Scientist: The target is an acyl carrier protein from Actinomycetota: MSQVDRNVVVDVVRNQLADILEIDPSSINEGHSFADDLGADSIALIELVDCLEQEFSQTLPDFQFDDDDLVNLRTVADAVDYIVRAHG

The starting minibinder is: SPLERAVQALLDFIGQLIADLRKVLREPGDIRTLEALAAEYRGVKDSGGLSLEQKHARLGDIWQRLRRLFATVMAHKRARAAQ

The predicted pose of the binder on its target:
């Protein structure tokens, strides 16, 4: 129950981020920086974090990004890796 | 030190979030709340008398209050889109 397929996490993060930014999810890859590559501001990042906390609390009760870790998220891969690590 | 890095990361992110919210907030009450938080943030950032632990605690509190303001902004946005 707590383990998660990394590819599923990638897809969830890409789709949620694409909805927030109003872009095609196929244009997002793991290496992209939220700010530098995708033009996401801090508001978009918090929106994403809120969505991901809601989504992954279904598979890992009380899942949250710790405040000190949230502020250090830079790339799509960073968010994916954090979620996968929390489930492992 | 890990605490020094944590304090600096919170300072950087909160500063950026305040700047971004200034660009989009339109409601006078939300703007007043933001500017009060910005003043508290600056006081912590510029303080020579607070320990790293005190700065971390103060920034965490400011962050949580910013998260609450953000929730109000998103609720207002959702209500407007539904009209």
């Amino acid at each position: 129950m707590s383990q998660v397929d990394r590819n599923v996490v990638v897809d969830v993060v890409r789709n949620q981020l694409a909805d927030i930014l109003e872009i095609d999810p196929s244009s997002i890859n793991e290496g992209h920086s939220f700010a530098d590559d995708l033009g996401a501001d801090s508001i978009a990042l918090i929106e994403l974090v809120d969505c991901l906390e809601q989504e992954f609390s279904q598979t890992l009760p009380d899942f949250q990004f710790d405040d000190d870790d949230l502020v250090n998220l830079r790339t799509v891969a960073d968010a994916v890796d954090y979620i996968v690590r929390a489930h492992g | 030190s890990p605490l020094e890095r944590a304090v600096q990361a919170l300072l950087d992110f909160i500063g950026q979030l305040i700047a971004d919210l200034r660009k989009v907030l339109r409601e006078p009450g939300d703007i007043r709340t933001l500017e009060a938080l910005a003043a508290e943030y600056r006081g912590v950032k510029d303080s020579g008398g607070l320990s790293l632990e005190q700065k971390h605690a103060r920034l965490g509190d400011i962050w949580q209050r910013l998260r609450r303001l953000f929730a109000t902004v998103m609720a207002h946005k959702r209500a407007r889109a539904a009209q």

All structures and outcomes here are computed predictions, with no lab measurement behind them.

What does F70→V, in the binder's third helix, do?

Colleague: It is predicted to bind better and becomes the current lead. Phenylalanine lies against target I43, I46 and E47, whereas valine touches only I46. Fewer contacts don't explain a gain, but the ring may be too bulky here.

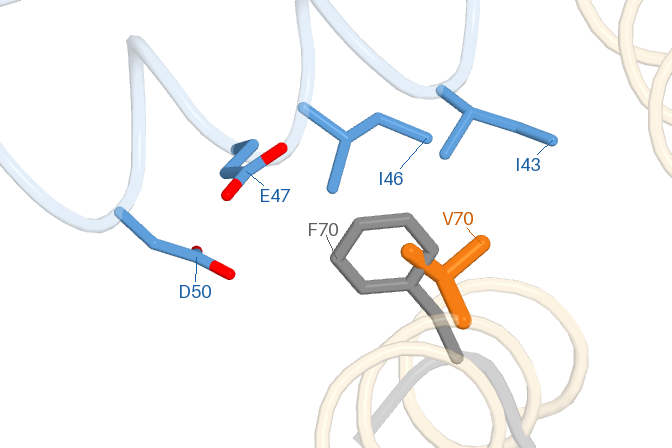
F70→V, with the old side chain gray, the new one orange, and target I43, I46, E47 and D50 blue. Only one of the repeated predictions is pictured each time, with dashes for its possible hydrogen bonds; only those that persist from model to model count as bonds in the text.

Scientist: What about adding L10→R in the first helix and L25→A in a loop?

Colleague: Predicted binding is better, so both edits join the current lead. Leucine only grazes target D68 and V71, while arginine forms a salt bridge with D68. Binder position 25 has no lasting contact either way, making the charge pair the likelier cause, though neither edit is tested alone.

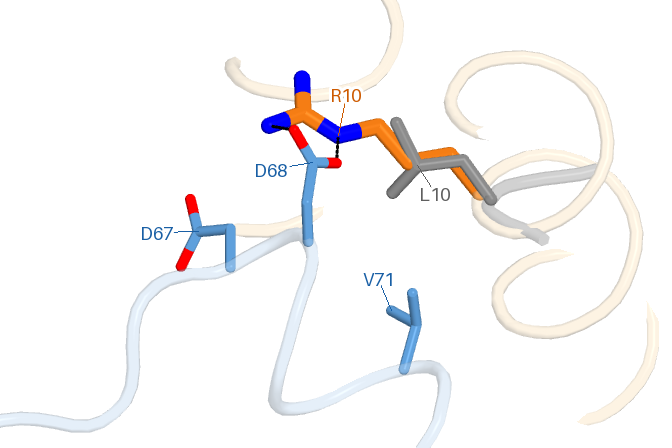
L10→R beside target D67, D68 and V71.

Scientist: And Q64→H, in the third helix?

Colleague: The prediction is about the same, and Q64 stays. Histidine takes over glutamine's hydrogen bond to target D67, apparently an even trade.

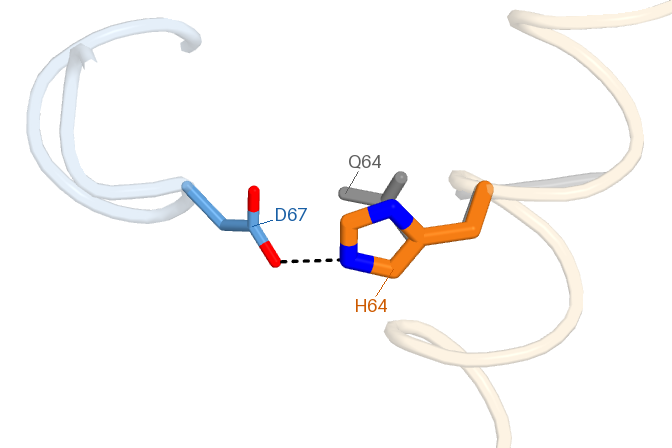
Q64→H beside target D67.

Scientist: Farther along that helix, how does M74→V fare?

Colleague: It is expected to bind about as well, so the current lead stands. Methionine reaches target I43 and E47, the shorter valine only E47, and binder F13 loses touch with target S42. Those lost contacts seem dispensable.

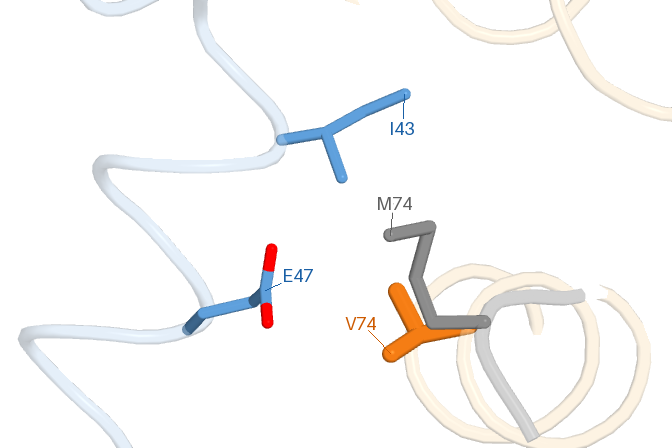
M74→V with target I43 and E47.

Scientist: Suppose the first helix takes F13→Q and L17→E.

Colleague: That candidate is predicted to bind far worse and is dropped. Binder F13 nestles among target S42, L45, I46, L70 and V71, while glutamine merely brushes the last two. Glutamate adds a hydrogen bond to target S42 but gives up leucine's contact with I46. Despite some new contacts elsewhere, polar side chains probably cover this largely hydrophobic patch poorly. The two edits' shares can't be separated.

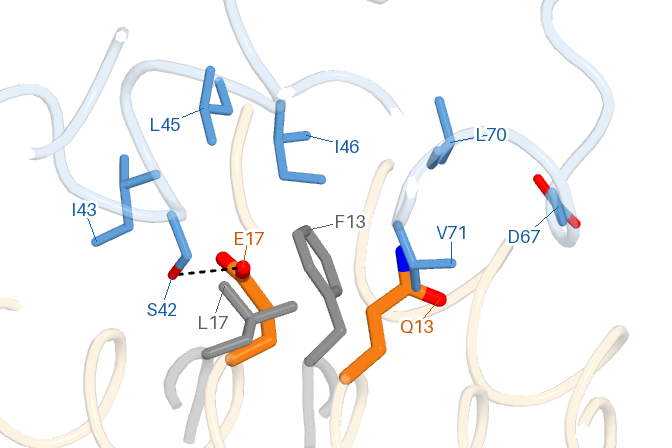
F13→Q and L17→E among target S42, L45, I46, L70 and V71.

Scientist: What of Q16→D in the first helix with R78→Y in the third?

Colleague: Predicted binding holds level, and neither is kept. Binder position 16 only skims target S42 in both forms. Tyrosine replaces arginine's salt bridge to target E47 with a hydrogen bond, so that acid retains a partner.

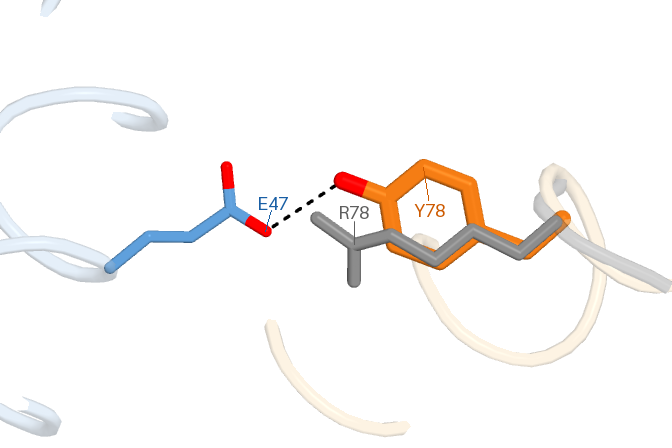
R78→Y beside target E47.

Scientist: Does L17→F change anything?

Colleague: Hardly, in predicted binding, so L17 remains. The ring adds target I43 to leucine's contacts with S42 and I46. Meanwhile, binder L21 loses target I43, binder D20 stops resting against target D41, and binder W63 loses its hydrogen bond to target D67. Gains and losses may cancel.

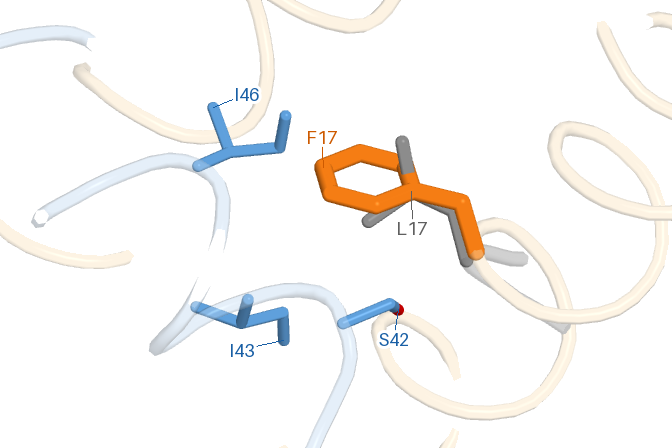
L17→F with target S42, I43 and I46.

Scientist: One helical turn along, what does D20→Q do?

Colleague: The design is predicted to bind worse, so D20 stays. Aspartate hydrogen-bonds to both the backbone and side chain of target S42. Glutamine still touches target D41 and I43 but makes neither bond. Those bonds appear to outweigh any repulsion between aspartate and target D41.

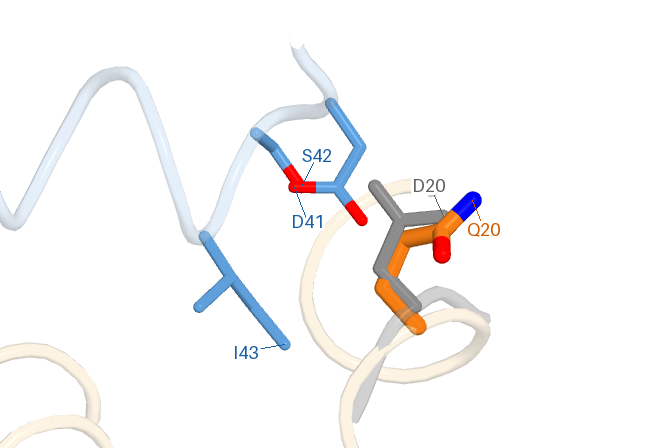
D20→Q with target D41, S42 and I43.

Scientist: How about K77→A, late in the third helix?

Colleague: Expected binding is unchanged, as is the current lead. Neither side chain steadily touches the target, and binder M74 loses contact with target E47 at no evident cost.

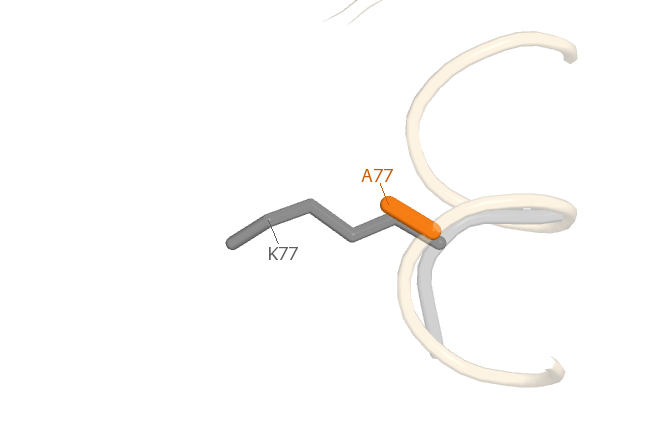
K77→A, with no target residue near enough to draw.

Scientist: And M74→K?

Colleague: It is predicted to bind similarly and isn't adopted. Lysine gives up methionine's contact with target I43 and forms a salt bridge with target E47, but binder R78 loses its own bridge there. One charge pair seems simply to replace another.

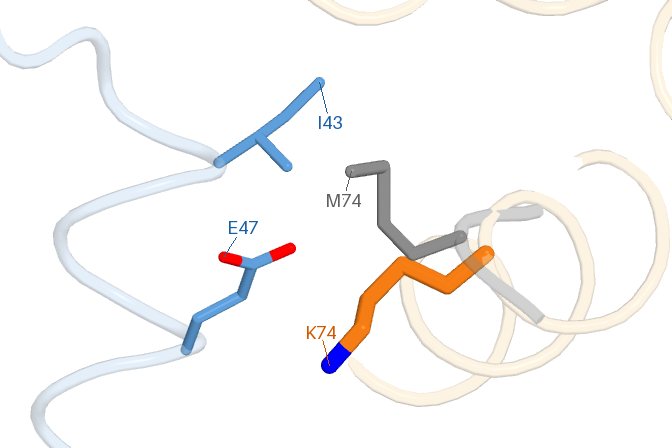
M74→K beside target I43 and E47.

Scientist: What happens with F13→Y and M74→R together?

Colleague: Predicted binding is far worse, and both are discarded. Tyrosine leaves phenylalanine's hydrophobic patch to lie against target D67, hydrogen-bonding to its backbone. Arginine pairs with target E47 much as the tolerated lysine does. That points toward tyrosine, whose hydroxyl may be hard to bury, although this candidate doesn't isolate it.

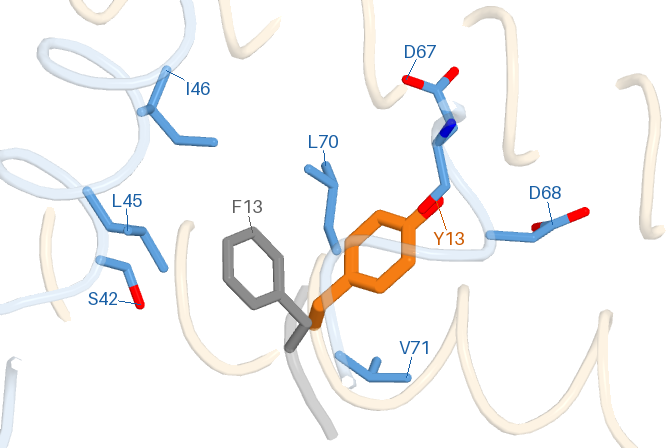
F13→Y among target L45, I46, D67, L70 and V71.

Scientist: What about R10→D with V70→I?

Colleague: This pair is expected to bind worse, leaving the current lead in place. Aspartate replaces the salt bridge to target D68 with a like charge, while isoleucine touches target I46 as valine does. Binder F13 also loses target S42 and L45, and binder H56 no longer rests against target D68. Repulsion is a plausible cause, but either edit could contribute.

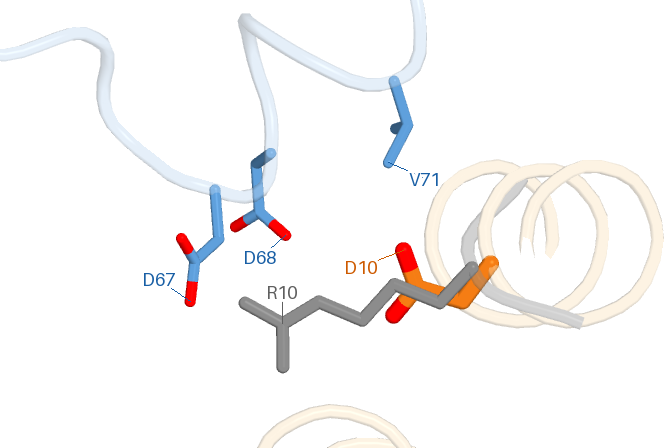
R10→D beside target D67, D68 and V71.

Scientist: How does W63→L, in the third helix, turn out?

Colleague: Leucine is predicted to bind better and enters the current lead. Tryptophan touches target I46, D67 and L70 and hydrogen-bonds to D67; leucine only leans on D67. However, binder R67 now reaches target I46 and L70, and binder L17 reaches target I43. Removing the large ring may let these neighbors settle closer.

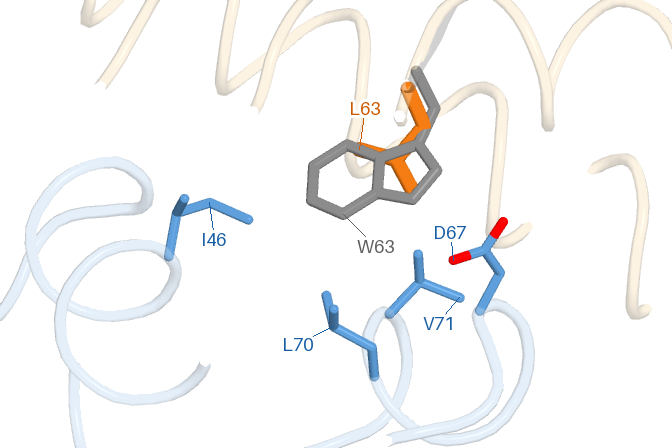
W63→L with target I46, D67, L70 and V71.

Scientist: On that background, what do Q16→L and Q64→H do?

Colleague: They leave predicted binding about the same and aren't retained. Leucine, like glutamine, scarcely reaches target S42. This time histidine loses the hydrogen bond to target D67, suggesting that bond matters little.

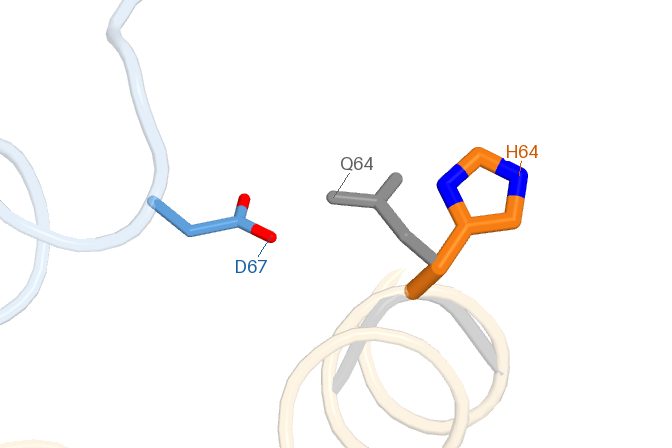
Q64→H near target D67.

Scientist: And D46→E in the second helix with R65→Q in the third?

Colleague: No real difference is predicted, so neither carries forward. Both positions lack steady target contacts before and after.

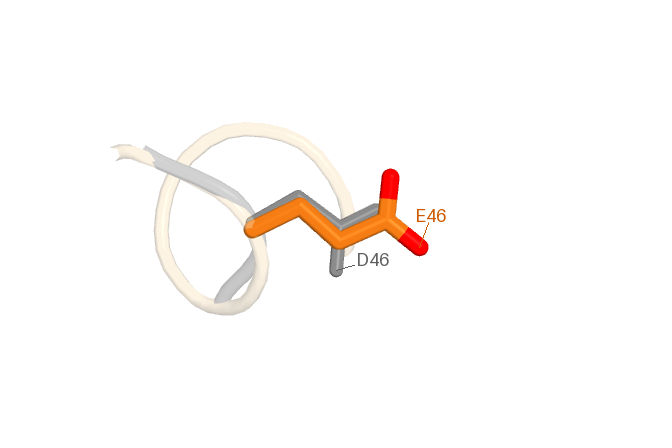
D46→E, with no target residue close enough to show.

Scientist: What does A6→T do, early in the first helix?

Colleague: Modelled binding stays level, and alanine remains. Threonine rests against target D68, which alanine only grazes, but that contact seems to add little.

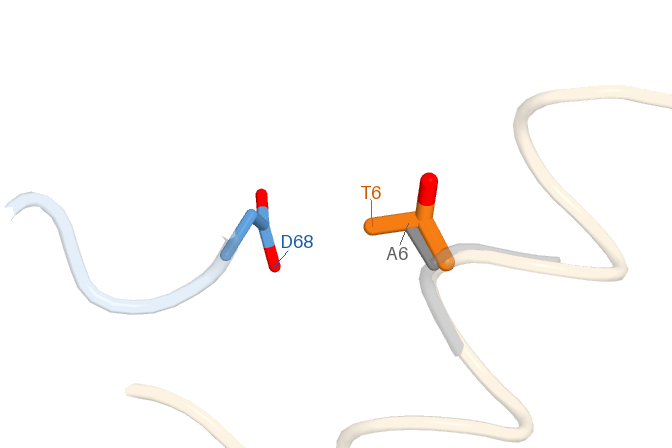
A6→T beside target D68.

Scientist: What about V70→I alone?

Colleague: It is predicted to bind about equally, so valine stays. Both touch target I46, though binder L17 loses that residue and binder R67 loses target L70. This tolerance suggests R10→D drives the earlier pair's decline, although the background now differs.

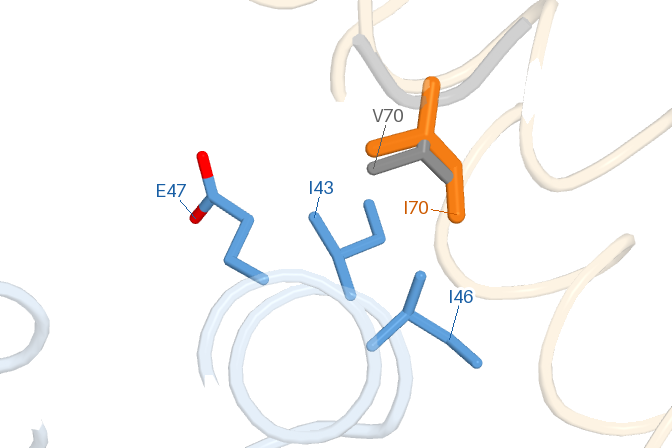
V70→I with target I43, I46 and E47.

Scientist: How does A9→R, in the first helix, fare with R78→H?

Colleague: The prediction is essentially a tie, and the current lead holds. Alanine brushes target V71 and N72, whereas arginine lies against N72 and hydrogen-bonds to it. Histidine forfeits the salt bridge to target E47. These effects may offset each other or both be small.

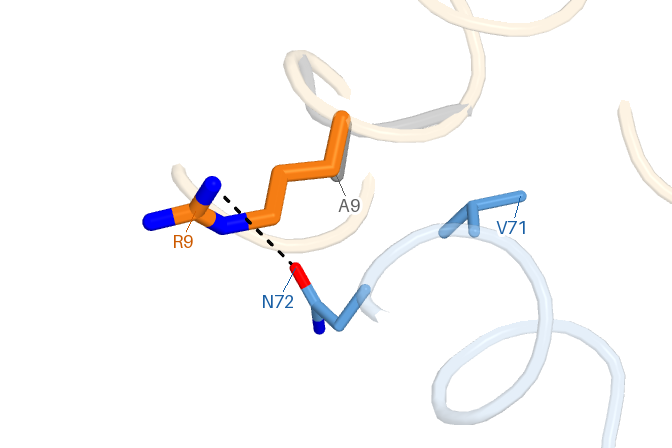
A9→R beside target V71 and N72.

Scientist: And A9→L by itself?

Colleague: Expected binding is again about the same, so A9 stays. Leucine makes fuller contact with target N72, but that polar residue probably offers it little hydrophobic surface.

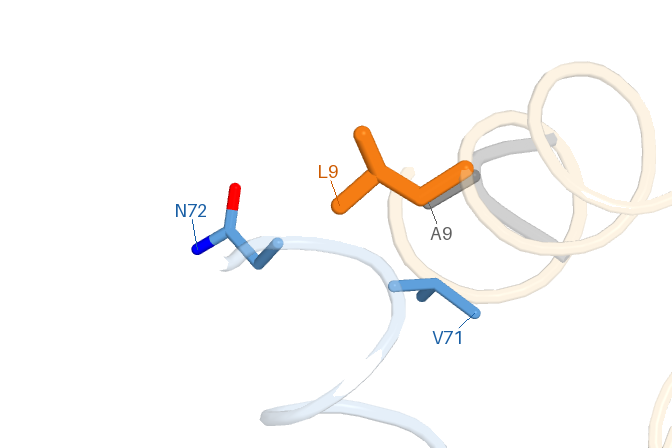
A9→L beside target V71 and N72.

Scientist: Which candidate is best overall?

Colleague: The one carrying F70→V, L10→R, L25→A and W63→L, which is predicted to bind far better than the start, with a confidently modelled interface: SPLERAVQARLDFIGQLIADLRKVAREPGDIRTLEALAAEYRGVKDSGGLSLEQKHARLGDILQRLRRLVATVMAHKRARAAQ

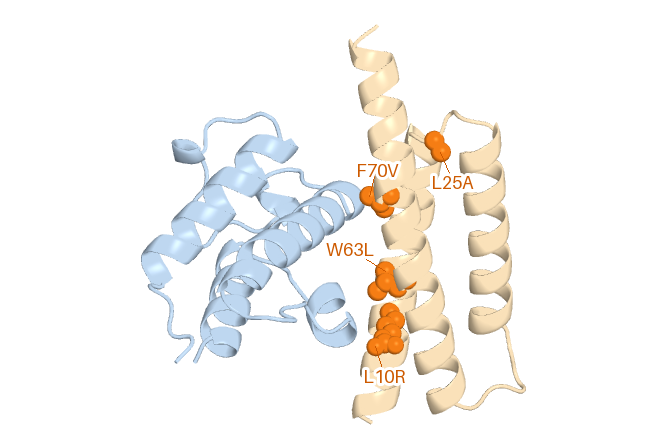
The final complex, with the target pale blue, the binder pale orange and side chains that differ from the start as orange spheres.

Scientist: So what does this target want from a binder?

Colleague: The predictions favor hydrophobic cover for target I43, L45, I46, L70 and V71, supplied by the first and third helices. On the binder, that means phenylalanine at 13, leucine or phenylalanine at 17, and moderate bulk nearby: leucine at 63 and valine or isoleucine at 70.

Around that core, they favor binder D20 for its hydrogen bonds to target S42, and probably R10 opposite target D68. Binder R67 pairs with target D50 and E53, and binder H56 hydrogen-bonds to target D68, though neither is varied. Binder positions 6, 9, 16, 64, 74 and 78 appear more forgiving.

The predictions argue against large rings at binder positions 63 and 70 and glutamine at 20. Judging from paired edits, they also disfavor a negative charge at 10 and polar groups at 13 or 17, even tyrosine's hydroxyl at 13.